In the modelled complex, the binder covers a mostly polar stretch of surface on the target, a DUF4397 domain-containing protein from Chitinophagaceae. Two strands and the loops beside them form most of this patch, and a few greasy side chains stand out among serines, threonines and asparagines. Every structure and every outcome described here was computed, and none was measured in the laboratory.

The target reads: MRALVLGDDLTAPAAGKAHIRFLHLSPDAPNVDIELARTGASSINLTNIPYVGPTPAANLNVFTPVDAGDYTVNVRAAGTSPVVLTAPLTFTAGKIYTIYARGLLANGVGTADGLGASVILHN

The binder is a nanobody, a single antibody domain that meets its target mainly through three loops, CDR1 to CDR3. Residues are numbered sequentially along each chain, not by an antibody scheme.

The starting nanobody reads: EVQLVESGGGLVQPGGSLRLSCAASGFTVSDYLVAWFRQAPGKEREGVSGIFSGNRITYYADSVKGRFTISSDNAKNTVYLQMNSLRPEDTAVYYCARGPTTRPGNLDEEDMGYWGKGTLVTVSS

Predicted starting complex, target first:
């Protein structure tokens, strides 16, 4: 097993913004759709995100700017309606985050060794 | 010259469907945010949906999630809005707009640099 090493673009977010990146690190889960939802604004959706795999796509290091605030993050199998993971997350202005799916779907959702999500704060 | 030409509007009954098209020229749709806005009589223009197809990102207003789907055909340089389960409150002039090359945190009218002339959608019995 080898470590996944990605370069990080830590360019400071513009005023009122945070930067987020999503990595799919659950090897037995399908491609996922990620919804970043908040009341009173349009949802931001990352579509059909593949497992990173042993040869990551060149664009996995792309951070997406988002308005700072309180979000519900919903994860779905790509192209489906049921939500498989949901979590509240707050993105603070000026901060840079990686959100990643991790664990094995075969071990269940939300269990200690199963499919779940984690967050890294980069600054 | 940047141009955005909307089509596909019309009169439809509640529960019906329409597909709007935004044919773009003068730029490559996959390089920019392309979005649909709508303006109902007596209301401010509001963001409906957007797509940044080069980065797998879409945007949906809460009021249309699950009913509307945005897509692109990059070979035809065209963006589509499939509108299902239409309601009377969806009645509006729908505008296609080109936004920035960067990914916005929301669909804001102020970020759009170019606008089409709009296509009328009427949802009525």
């Amino acid at each position: 097993m080898r470590a996944l090493v990605l370069g990080d673009d830590l360019t400071a977010p513009a005023a009122g913004k945070a930067h987020i990146r999503f990595l799919h690190l659950s090897p037995d889960a399908p491609n996922v759709d990620i919804e970043l939802a908040r009341t009173g604004a349009s949802s931001i959706n990352l579509t059909n995100i593949p497992y990173v795999g042993p040869t990551p796509a060149a664009n996995l290091n792309v951070f997406t700017p988002v308005d700072a605030g309180d979000y519900t993050v919903n994860v779905r199998a790509a192209g489906t309606s049921p939500v498989v993971l949901t979590a509240p997350l707050t993105f603070t202005a000026g901060k840079i985050y990686t959100i990643y799916a991790r664990g094995l779907l075969a071990n269940g959702v939300g269990t200690a060794d199963g499919l779940g999500a984690s967050v890294i704060l980069h600054n | 010259e940047v141009q955005l030409v909307e089509s596909g509007g019309g009169l439809v009954q509640p529960g019906g469907s329409l597909r709007l098209s935004c044919a773009a020229s003068g730029f490559t749709v996959s390089d920019y945010l392309v979005a649909w806005f709508r303006q109902a009589p007596g209301k401010e223009r509001e963001g409906v949906s957007g797509i940044f197809s080069g980065n797998r990102i879409t945007y949906y207003a809460d009021s249309v999630k699950g009913r509307f789907t945005i897509s692109s055909d990059n070979a035809k340089n065209t963006v589509y809005l499939q509108m299902n389960s239409l309601r009377p409150e969806d009645t509006a002039v729908y505008y296609c707009a080109r936004g920035p090359t960067t990914r916005p945190g929301n669909l804001d009218e102020e970020d759009m640099g170019y606008w089409g002339k709009g296509t009328l959608v009427t949802v009525s019995s």

In the starting model, CDR2 and the framework just after it ran alongside the target strand S43 to I49. Binder residues R56, T58 and Y60 formed backbone hydrogen bonds with target residues T47, N45 and S43. Between them, I57 rested on target L46 and Y59 on target I44. The R56 side chain also hydrogen-bonded to the backbone of N48 and lay against I49, while framework K65 formed a salt bridge with target E35.

CDR3 reached the second region, around target residues F63 to P65. The R103 side chain hydrogen-bonded to the backbone of F63 and covered T64 and P65. Nearby, the backbone of G105 hydrogen-bonded to target R38, and the N106 side chain to the backbone of S42. This starting nanobody was the first baseline.

### Design 1: I57N

I57N put a polar asparagine in place of isoleucine in the middle of CDR2. The replacement was predicted to be severely damaging, so the baseline did not change. I57 had rested its greasy side chain on target L46. With N57 the model no longer placed the binder reliably, so no new contacts can be read. A likely reason is that a polar amide is a poor partner for leucine.

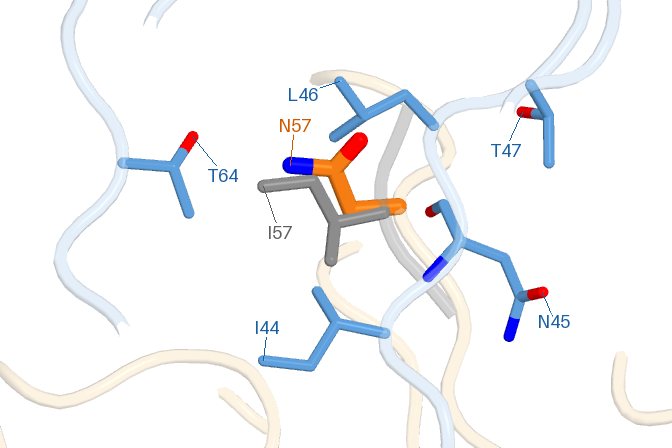
I57N laid onto the earlier design's pose, with the old side chain in gray, the new one in orange and target residues I44, N45, L46, T47 and T64 in blue. Only one of the repeated predictions is pictured each time, with dashes for its possible hydrogen bonds; the text goes by what most predictions agree on, which may be fewer bonds.

### Design 2: Y59K

Y59K exchanged an aromatic side chain near the end of CDR2 for a flexible, positively charged one. The predicted effect was strongly negative, and the starting nanobody remained the baseline. Y59 had covered target I44 with its ring. No trustworthy placement emerged for the lysine version, so its contacts are unknown. Lysine's charge probably suits the greasy side chain of I44 badly.

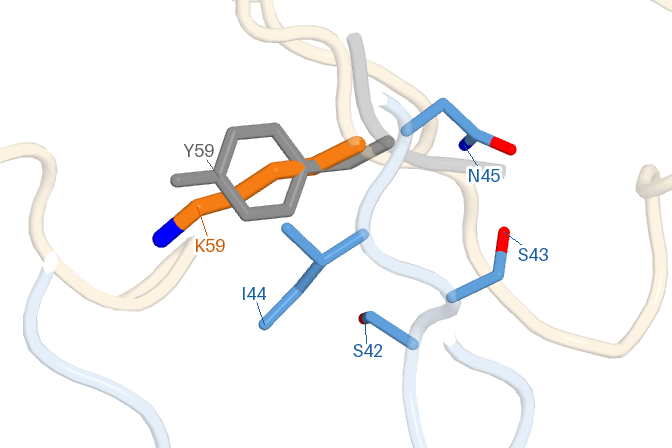
Y59K beside target residues S42, S43, I44 and N45.

### Design 3: R103L

R103L replaced a long, charged arginine in CDR3 with a shorter, greasy leucine. It was predicted to be tolerated, with binding about level with the baseline, which was kept. The arginine had hydrogen-bonded to the backbone of target F63 while lying over T64 and P65. Leucine lost the hydrogen bond but still covered T64 and P65. That retained contact may have offset the loss.

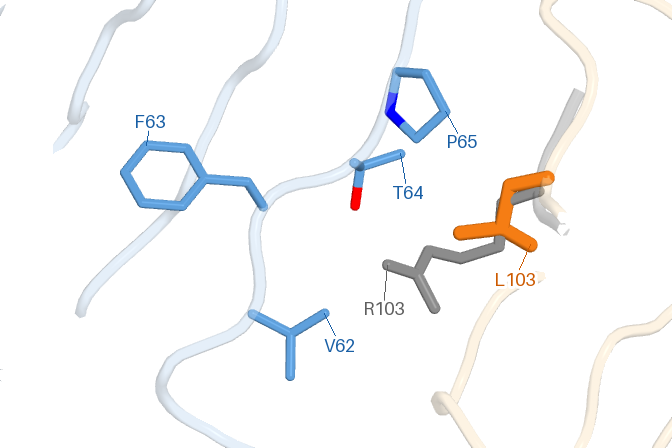
R103L beside target residues V62, F63, T64 and P65.

### Design 4: N106F

N106F brought a large aromatic ring to a CDR3 position held by a small polar residue. The replacement was expected to hurt binding badly, and it was not carried forward. In the baseline, the N106 side chain hydrogen-bonded to the backbone of target S42. The phenylalanine version gave no dependable arrangement of the two proteins. Phenylalanine cannot make that side-chain hydrogen bond, and its bulk may also have been hard to fit.

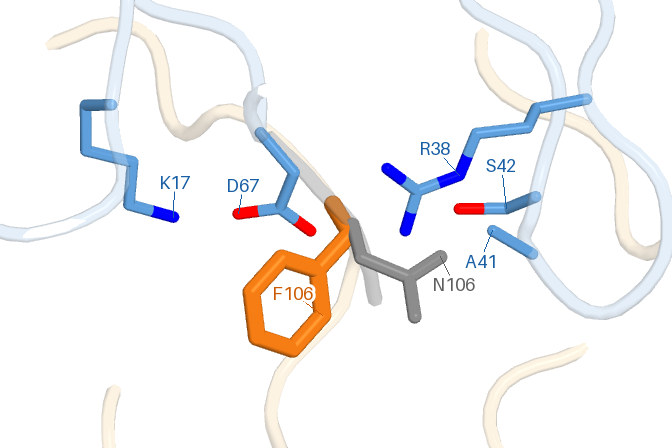
N106F beside target residues K17, R38, A41, S42 and D67.

### Design 5: I57P

I57P returned to the CDR2 isoleucine, this time substituting proline. It was predicted to weaken binding greatly, leaving the baseline as it was. The position had supplied the contact with target L46, and once again the model could not settle on a pose. Proline is not polar, so polarity cannot be the explanation here. Its smaller, rigid ring may instead have been a poor stand-in for isoleucine's side chain.

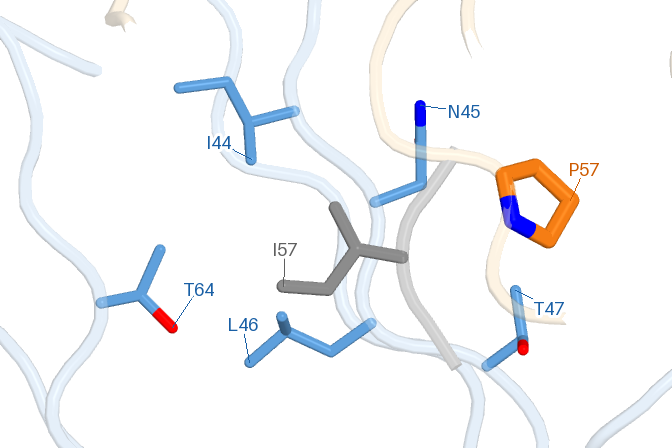
I57P laid onto the earlier design's pose, beside target residues I44, N45, L46, T47 and T64.

### Design 6: L107V

L107V trimmed a greasy CDR3 side chain slightly, from leucine to valine. The predicted effect was negative, and the design was set aside. L107 had made only a glancing contact with target S42, and V107 made no lasting one. Elsewhere, the backbone of G54 gained a hydrogen bond to target N59, and Y60 came to rest on N45. These changes do not explain the decline.

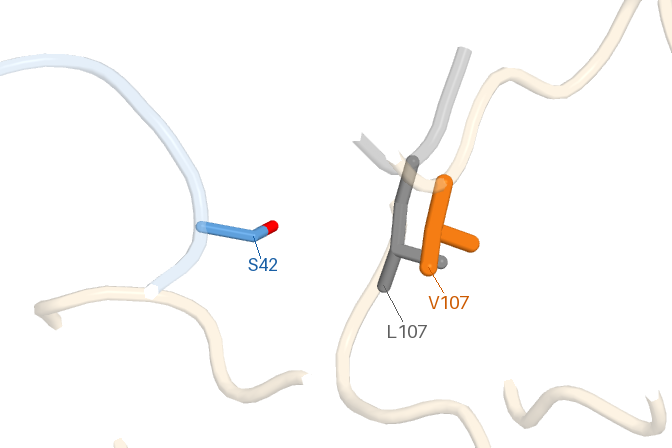
L107V beside target residue S42.

### Design 7: R103G

R103G removed the arginine side chain in CDR3 altogether. The change was predicted to be tolerated, leaving binding roughly where it had been, and the baseline was retained. The hydrogen bond to the backbone of target F63 disappeared, as did most of the cover over T64 and P65, with G103 only brushing P65. As neither contact seemed essential, the arginine was probably contributing little overall.

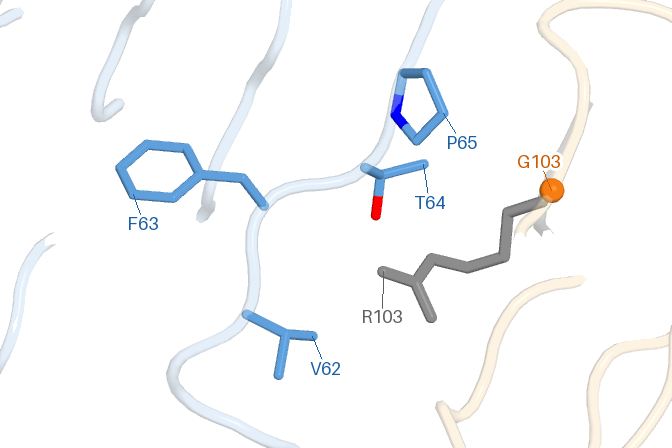
R103G beside target residues V62, F63, T64 and P65.

### Design 8: R103I

R103I placed isoleucine, another greasy residue, at the same CDR3 position. It was predicted to weaken binding, and the starting nanobody stayed in place as the baseline. Like leucine, isoleucine gave up the hydrogen bond to target F63 and kept its cover over T64 and P65. The listed contacts of the two variants were the same, yet leucine was tolerated and isoleucine was not. The contacts therefore leave this result unexplained.

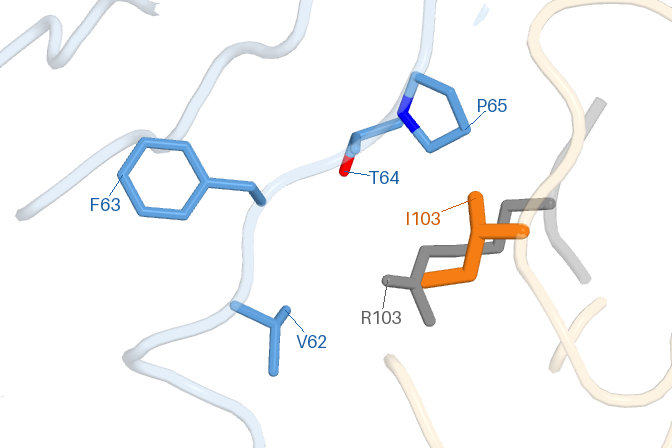
R103I beside target residues V62, F63, T64 and P65.

### Design 9: T58I

T58I replaced a small polar threonine in CDR2 with a larger, greasy isoleucine. The replacement was predicted to be advantageous, and the design became the new baseline. T58 had met target N45 through its backbone, and I58 preserved those hydrogen bonds. The new side chain also lay against target T47, while neighboring I57 gained contact with I44. The extra greasy surface probably helped, since the backbone pairing was undisturbed.

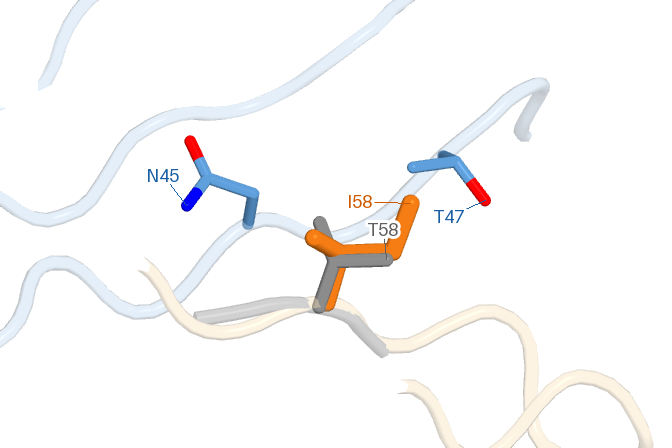
T58I beside target residues N45 and T47.

### Design 10: N55Y

N55Y, made on the baseline carrying I58, introduced a large aromatic residue at the start of the CDR2 contact region. It was predicted to strengthen binding, and it too was carried forward. N55 had made no lasting contact with the target, whereas Y55 settled against target N59. The backbone of G54 also gained a hydrogen bond to N59, and R56 came to lie on T47.

There were losses as well: R56 left I49, I57 left I44, and R103 left T64. The likely benefit was that a broad side chain now covered target surface that asparagine had left bare.

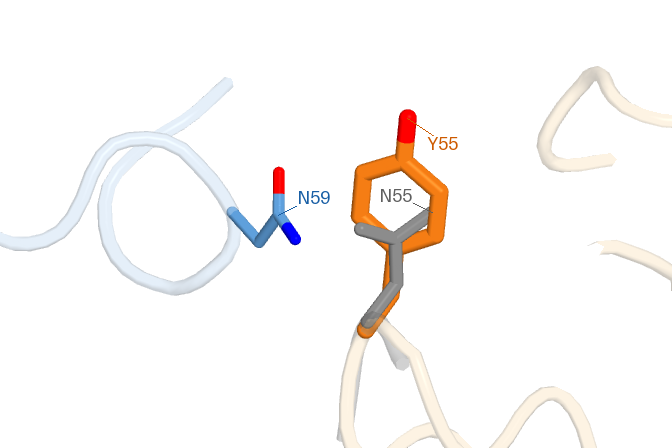
N55Y beside target residue N59.

### Design 11: Y59S

Y59S, tested with Y55 and I58 in place, cut the CDR2 tyrosine down to a small polar serine. The replacement was expected to hurt, and the baseline was unchanged. The ring had covered target I44, while S59 merely grazed S43, I44 and N45. The side chain of D62 gained a hydrogen bond to the backbone of target G40, but this evidently did not compensate. Serine is probably too small to replace the lost aromatic cover.

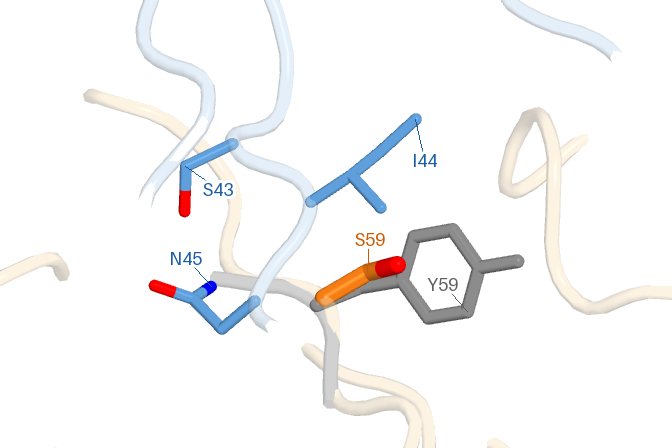
Y59S beside target residues S43, I44 and N45.

### Design 12: Y59R

Y59R put a long, positively charged arginine at the same CDR2 position. It was predicted to be highly damaging and was not kept. The baseline tyrosine still rested on target I44, but the arginine version yielded no pose that could be trusted. Arginine is not short of size, so its charge beside a greasy isoleucine is the more likely problem, as it may have been for lysine.

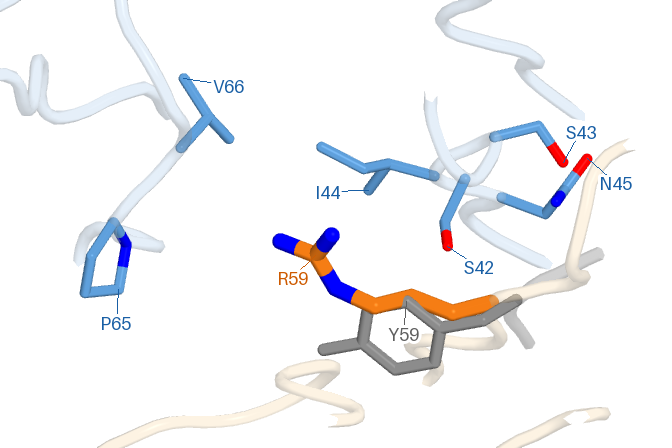
Y59R beside target residues S42, S43, I44, N45, P65 and V66.

### Design 13: P104E

P104E exchanged a rigid, uncharged CDR3 residue for a negatively charged one. The change was predicted to be neutral, and the baseline stood. P104 had touched target P65 only lightly, and E104 made similarly light contact with T64 and P65. Around it, R103 regained its place against T64, and G105 formed a backbone hydrogen bond with P65. The side chain at 104 probably matters little because it meets so little of the target.

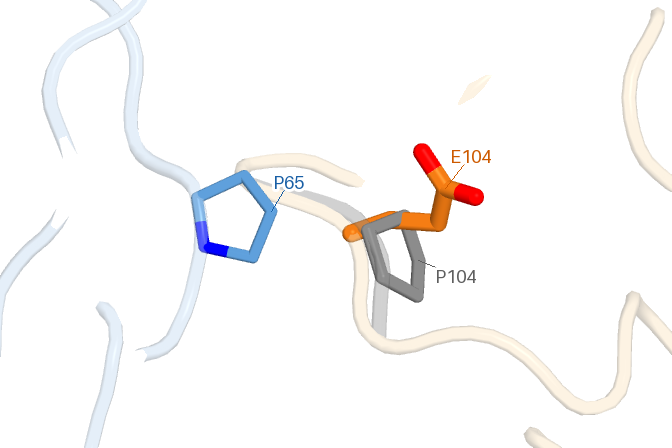
P104E beside target residue P65.

### Design 14: R103T

R103T put a short polar threonine in place of the CDR3 arginine. The predicted effect was strongly negative, and the replacement was dropped. In this baseline, the R103 side chain hydrogen-bonded to the backbone of target F63. The threonine version could not be placed with confidence. Loss of that hydrogen bond is not a sufficient reason, because leucine and glycine had been tolerated without it in the starting nanobody. The cause remains unclear.

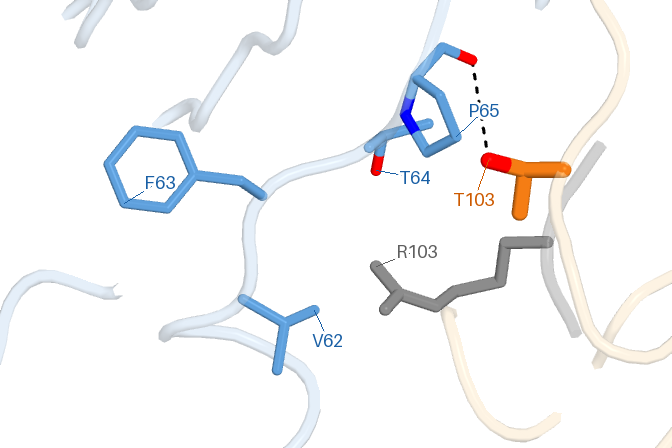
R103T beside target residues V62, F63, T64 and P65.

### Design 15: G105A

G105A added a single methyl group to a CDR3 glycine. It was predicted to help, and the design became the baseline. G105 had only skimmed target residues I44, P65 and V66, whereas A105 sat firmly against K17, P65 and V66. The side chain of D62 also gained a hydrogen bond to the backbone of target G40. Y60 lost a backbone hydrogen bond to S43, though it kept its backbone pairing there. The small greasy methyl group probably suited the surface offered by P65 and V66.

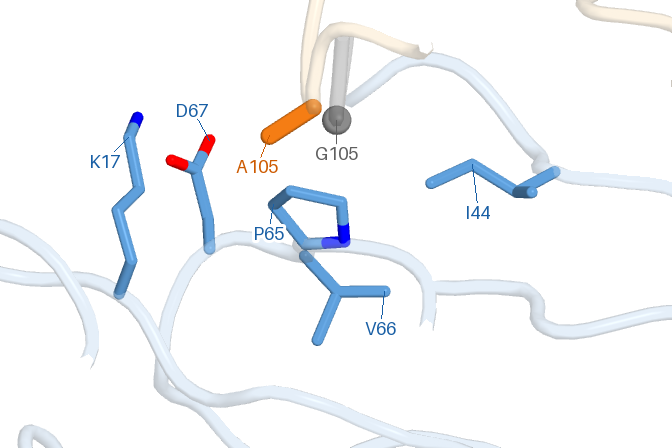
G105A beside target residues K17, I44, P65, V66 and D67.

### Design 16: N106S

N106S exchanged one small polar CDR3 residue for another, slightly smaller. It was predicted to be tolerated, with no clear gain or loss, so the baseline was kept. By this stage the N106 side chain hydrogen-bonded to target D67 instead of the backbone of S42. S106 lost that bond and only brushed D67. The hydrogen bond was probably worth little here, and serine's small size left the site undisturbed.

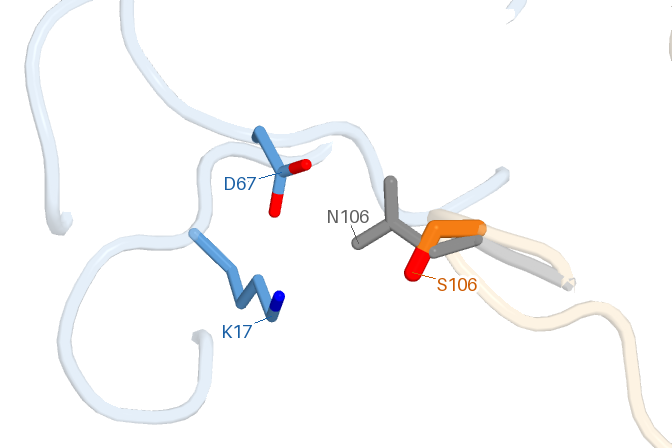
N106S beside target residues K17 and D67.

### The best design and what this target wants

The best design overall combined T58I + N55Y + G105A, and its predicted binding was far stronger than that of the starting nanobody. Its sequence reads: EVQLVESGGGLVQPGGSLRLSCAASGFTVSDYLVAWFRQAPGKEREGVSGIFSGYRIIYYADSVKGRFTISSDNAKNTVYLQMNSLRPEDTAVYYCARGPTTRPANLDEEDMGYWGKGTLVTVSS

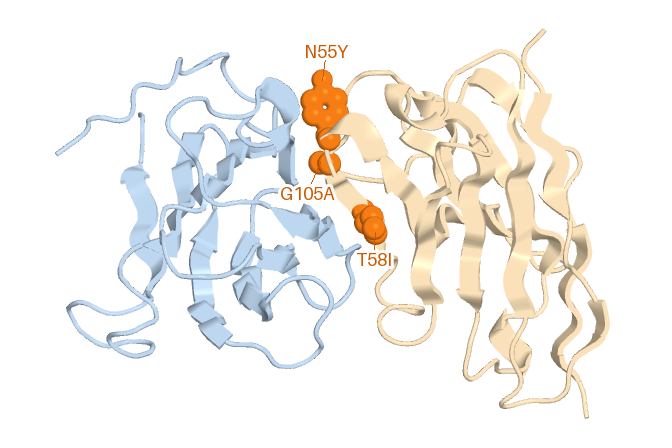
The whole final complex, with the target in pale blue, the binder in pale orange and the side chains changed by N55Y, T58I and G105A as orange spheres.

The predictions favor a binder whose CDR2 runs along target strand S43 to I49, held by backbone hydrogen bonds from positions 56, 58 and 60. On that frame, position 57 appears to need a greasy side chain of isoleucine's kind, facing I44 and L46. Asparagine and proline both failed there in the predictions, so being nonpolar was not enough. Position 59 appears to need a broad aromatic ring over I44. Serine was predicted to weaken binding, and the positively charged lysine and arginine did greater harm.

Position 58 gained from a greasy side chain that reached T47 without disturbing the backbone pairing. Position 55 gained from tyrosine, which reached N59. That benefit was seen only with I58 already present, and several neighboring contacts shifted at the same time.

In CDR3, the predictions favor small additions over large ones. Alanine at position 105 fitted against K17, P65 and V66, although it was tested only alongside Y55 and I58. Position 106 accepted asparagine or serine but not phenylalanine, so a small polar residue is the safer choice. Position 107 favored leucine over valine, for reasons the contacts do not reveal.

Position 103 gives the least certain lesson. Leucine and glycine were tolerated, while isoleucine and threonine were not, and threonine was tested on a later baseline than the others. No simple rule of size or polarity covers all four, so keeping arginine is the cautious course. Position 104 looks permissive, though only glutamate was tried.

Overall, the predictions advise against placing positive charge over I44, polar or rigid residues over L46, or a bulky ring at position 106. They favor greasy and aromatic cover along the S43 to I49 strand, with compact side chains where CDR3 meets P65 to D67.